User: The target is a cytidyltransferase-like domain-containing protein: MGEVVRDHKRLASMIENLQSRGKRVVFCNGCFDVIHVGHIRCLKGAKAIGDVLVVGINSDSSVRGLKGPKYPLMPEEERMEIVAALRDVDYVTCFSEPSADSIILKLKPDVHAKGTDYTRENVPERETVLSYGGEIAIVGDPKNHSSTHLKKEFLKKGHALEGEL

The starting minibinder is: SDYIKELKEEAEGMNDDELLNFLFIEIQFLLFEAYEEGKISLKEFIRYFVEADEAVQNGEIDDILEIMEELLKLLQ

Where do they meet?

Model: Binder helices 2 and 3 cover a hydrophobic patch including target I35, V37, I40, M74, I82 and L86, bordered by charged R41, E78 and K157. All structures and binding changes here are computed, not measured.

User: What does the binder mutation E54T do? E54, on helix 3, only grazes target R87.

Model: Predicted affinity holds steady. T54 hydrogen-bonds to R87, apparently adding little, so the start remains the running best.

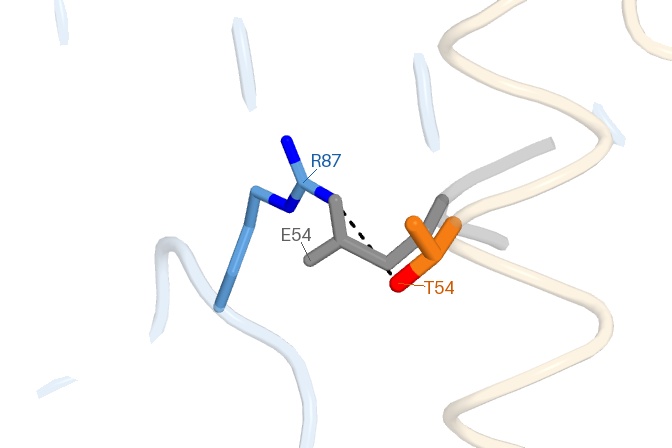
E54T beside target R87, with the old side chain gray, the new one orange and target residues blue. Only one of the repeated predictions is pictured each time, with dashes for its possible hydrogen bonds; a bond that most other predictions lack is treated as absent in the text.

User: And F49W? F49, on helix 3, rests against target I35, I82 and L86.

Model: Predicted binding is far weaker, with no reliable pose. The larger indole probably overfills this hydrophobic space.

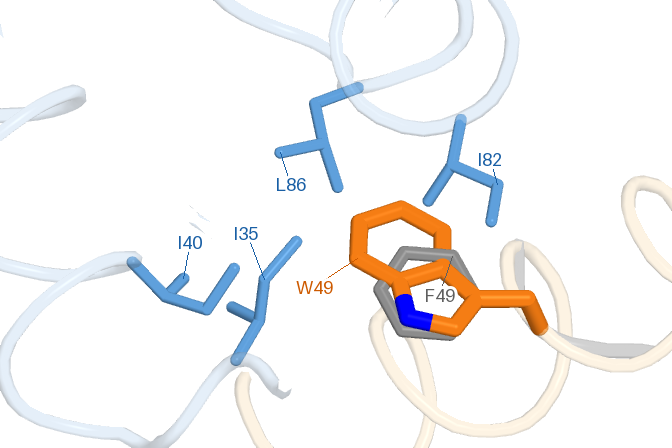
F49W among target I35, I40, I82 and L86.

User: What about E10D+Q28I? E10, on helix 1, nears the like-charged target E153. Q28, on helix 2, touches target I35 and hydrogen-bonds to its backbone.

Model: This candidate comes out far behind in the prediction, and its placement is uncertain. Isoleucine's side chain cannot make that hydrogen bond, a plausible cause, though E10D may contribute.

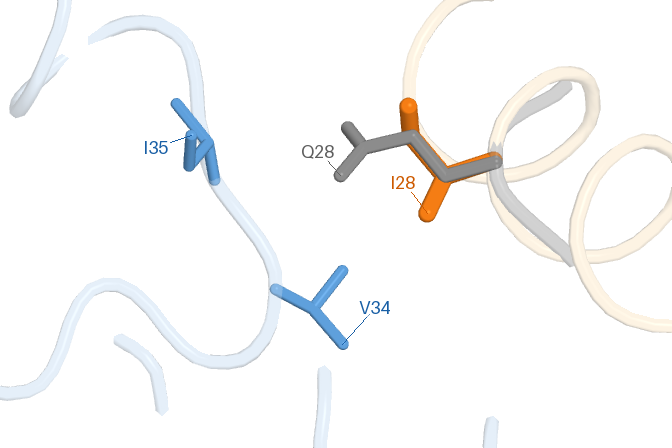
Q28I beside target V34 and I35.

User: E36K+F45I? Binder E36 has no lasting contact, while F45, on helix 3, touches target M74 and I82.

Model: Predicted affinity falls. K36 makes no lasting contact either, and I45 reaches only I82. The binder shifts, losing the salt bridge from its E26 to target K157. Removing the ring may loosen the packing, but neither mutation is tested alone.

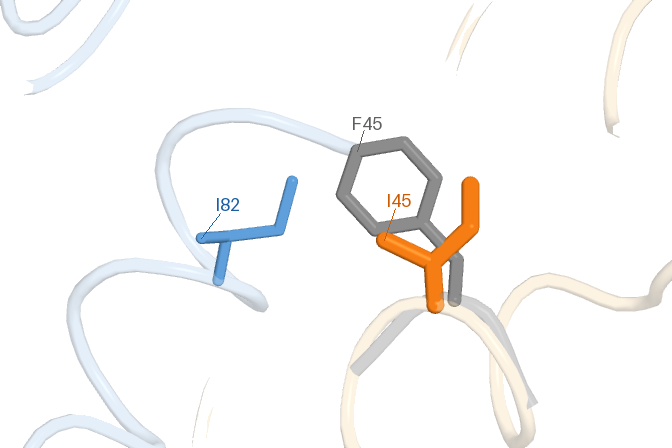
F45I beside target I82.

User: How does E10I+F22V fare? E10 is near target E153, and F22, on helix 2, has no stable contact.

Model: It ties with the running best in the prediction. Both new residues touch target F154, but the binder moves, and its F29–F154 contact and E26–K157 salt bridge disappear. Gains and losses seem to cancel.

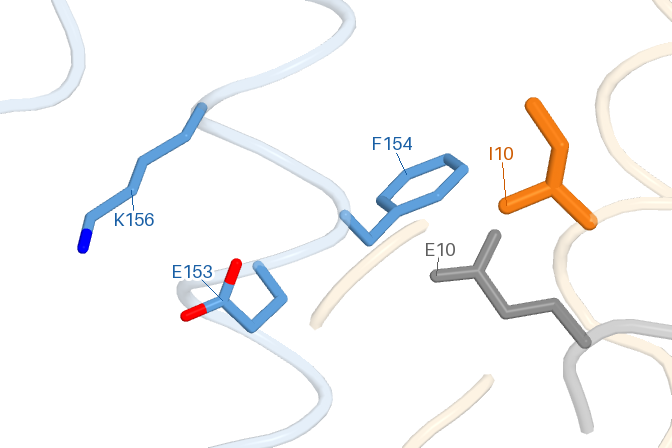
E10I near target E153, F154 and K156.

User: F32Y? This helix 2 ring lies against target M74.

Model: Predicted binding is essentially unchanged. Y32 keeps M74, touches target L73 and hydrogen-bonds to its backbone. That bond may merely repay the cost of taking the hydroxyl out of water.

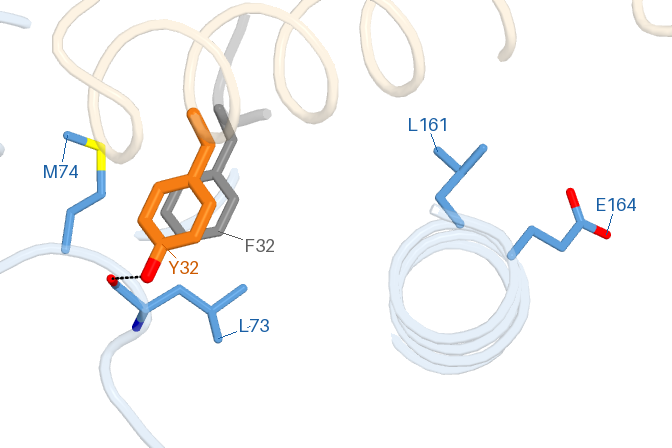
F32Y with target L73, M74, L161 and E164.

User: What happens with Q57F? Q57, on helix 3, contacts target I40.

Model: Predicted affinity falls sharply. F57 lies against target K44 instead, while binder F29 loses target F154 and binder I46 loses target I82. A bulky ring at this polar edge may disturb packing elsewhere.

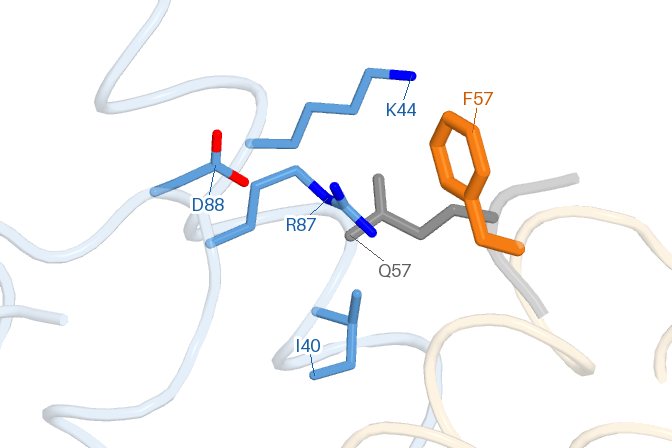
Q57F near target I40, K44, R87 and D88.

User: And F24M? F24, on helix 2, nestles against target I35, H36, V37 and I40.

Model: It is predicted to destabilize the complex. M24 retains only I40, and the binder shifts. A flexible chain probably cannot cover this surface as a flat ring does.

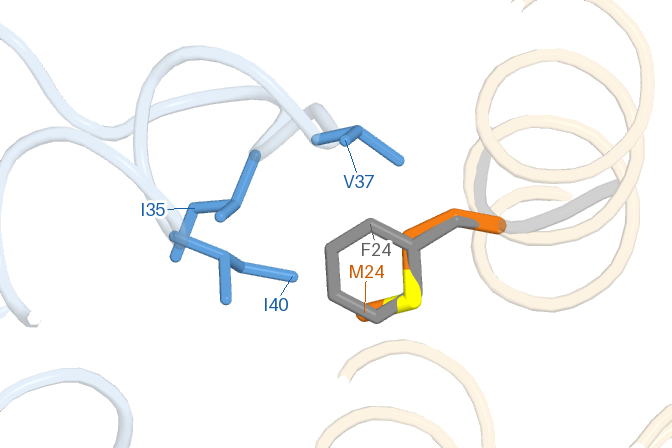
F24M beside target I35, V37 and I40.

User: D17W? D17, on helix 2, forms salt bridges with target R41 and K143 and hydrogen-bonds to H145.

Model: The prediction puts it about level. W17 trades those bonds for packing against target V37 and K143. The binder repositions, and new contacts, including a salt bridge from its K8 to target E162, may compensate.

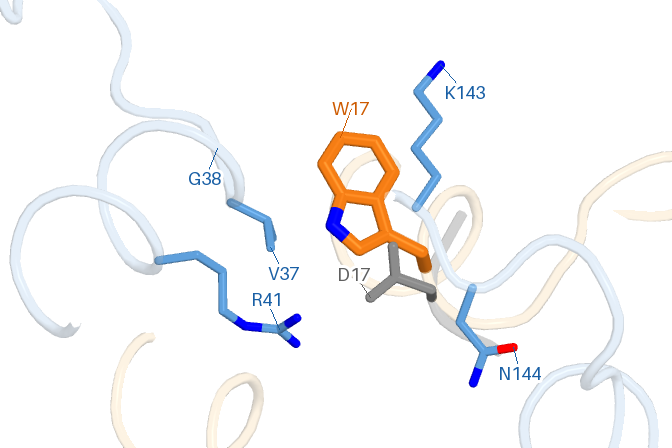
D17W near target V37, R41 and K143.

User: What about L7T+E54D? L7, on helix 1, has no regular contact, and E54 brushes target R87.

Model: Predicted affinity barely moves. T7 stays out of the interface, and D54 forms a salt bridge with R87. As with E54T, bonding to this arginine seems worth little.

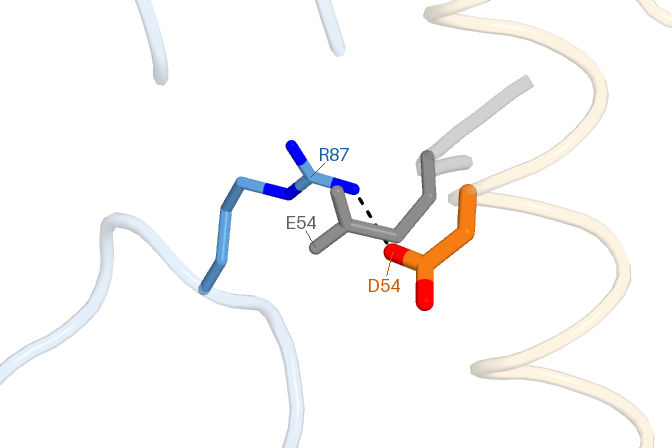
E54D beside target R87.

User: E69K? E69, on helix 4, makes no persistent contact.

Model: Predicted binding is stronger, making this the running best. In a shifted pose, K69 touches target L161 and forms a salt bridge with E164. The reversed charge likely suits the target's acidic tail.

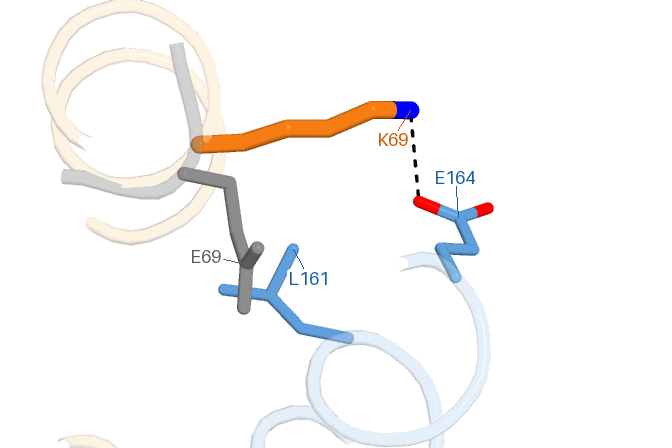
E69K with target L161 and E164.

User: On that background, what does D17E do? D17 now pairs with target R41 and touches N144.

Model: Predicted affinity falls. E17 keeps the salt bridge but loses N144, and binder Y35 loses target M74. With the charge unchanged, the extra length may fit poorly in this pose.

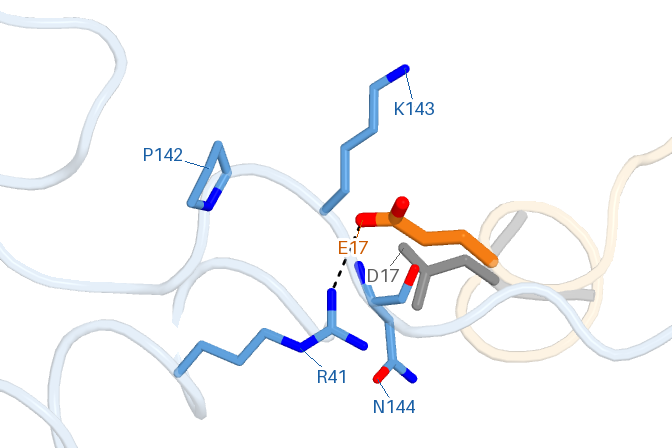
D17E near target R41, K143 and N144.

User: K8L+D53N? K8, on helix 1, touches target L155 and pairs with E162. D53, on helix 3, skims target I40 and L86.

Model: The pair comes out behind in the prediction. L8 has no lasting contact, N53 leans on I40, and the binder moves. Losing the salt bridge may outweigh new contacts elsewhere, though the two effects cannot be separated.

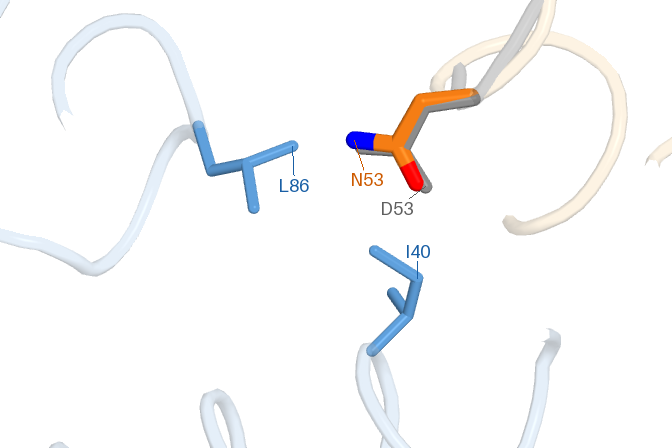
D53N beside target I40 and L86.

User: And L23N? L23, on helix 2, currently rests on target F154.

Model: It is predicted to stabilize the complex and joins E69K in the running best. N23 has no steady contact, but the binder resettles: its N21 hydrogen-bonds to the backbone of target H145, its F22 meets L150, and its F24 meets V37. Removing the leucine may let helix 2 seat better.

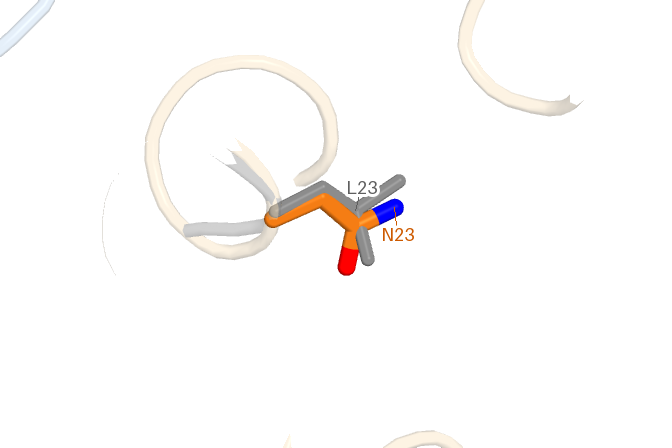
L23N, with no target residue near enough to draw.

User: F22W+F49Y? F22 now touches target L150, and F49 still contacts target I35, I82 and L86.

Model: Predicted binding is much weaker, and no dependable pose emerges. Together with F49W, this suggests position 49 tolerates little extra size or polarity, although F22W could also be responsible.

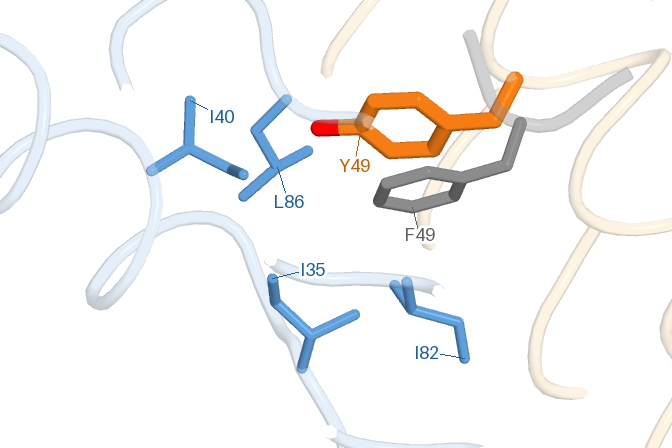
F49Y among target I35, I40, I82 and L86.

User: F32I+E36H? On helix 2, F32 touches target L73 and M74, while E36 has no stable partner.

Model: This candidate comes out ahead in the prediction, and both mutations are kept. I32 preserves both contacts, and binder H36 hydrogen-bonds to the backbone of L73. Binder M14 and N21 gain target L150 and F29 gains L73, while V50 loses A85. The smaller residue may let histidine approach the loop, but neither earns separate credit.

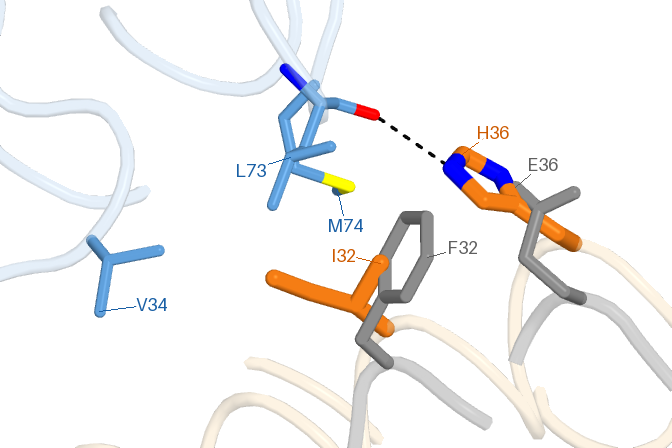
F32I+E36H beside target V34, L73 and M74.

User: Which design is best overall?

Model: The one carrying L23N+F32I+E36H+E69K, with far stronger predicted binding than the start and a confidently modelled interface. K69's contacts do not persist in this model, so its final role is uncertain.

Its sequence is: SDYIKELKEEAEGMNDDELLNFNFIEIQFLLIEAYHEGKISLKEFIRYFVEADEAVQNGEIDDILEIMKELLKLLQ

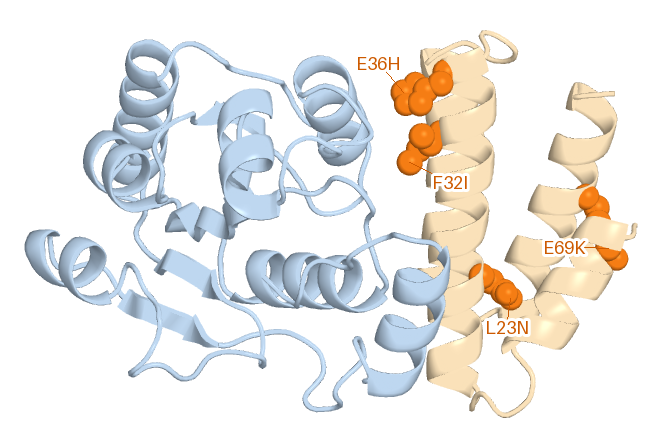
The final complex, with the target pale blue, the binder pale orange and mutated side chains as orange spheres.

User: So what does this target want from a binder?

Model: The predictions favor a hydrophobic core with phenylalanine at binder position 24, against target I35 through I40, and at 49, against I35, I82 and L86. F45 probably helps too, and in the final model F22, I25 and F29 cover target F154.

Around that core, they favor polar side chains reaching the target's backbone: binder N21 to V37 and H145, Q28 to I35, and H36, paired with I32, to L73. They also prefer asparagine to leucine at 23, lysine to glutamate at 69, and aspartate to glutamate at 17, facing target R41.

They argue against enlarging F49, swapping F24 for methionine or putting phenylalanine at 57, and extra bonds to target R87 bring no predicted gain.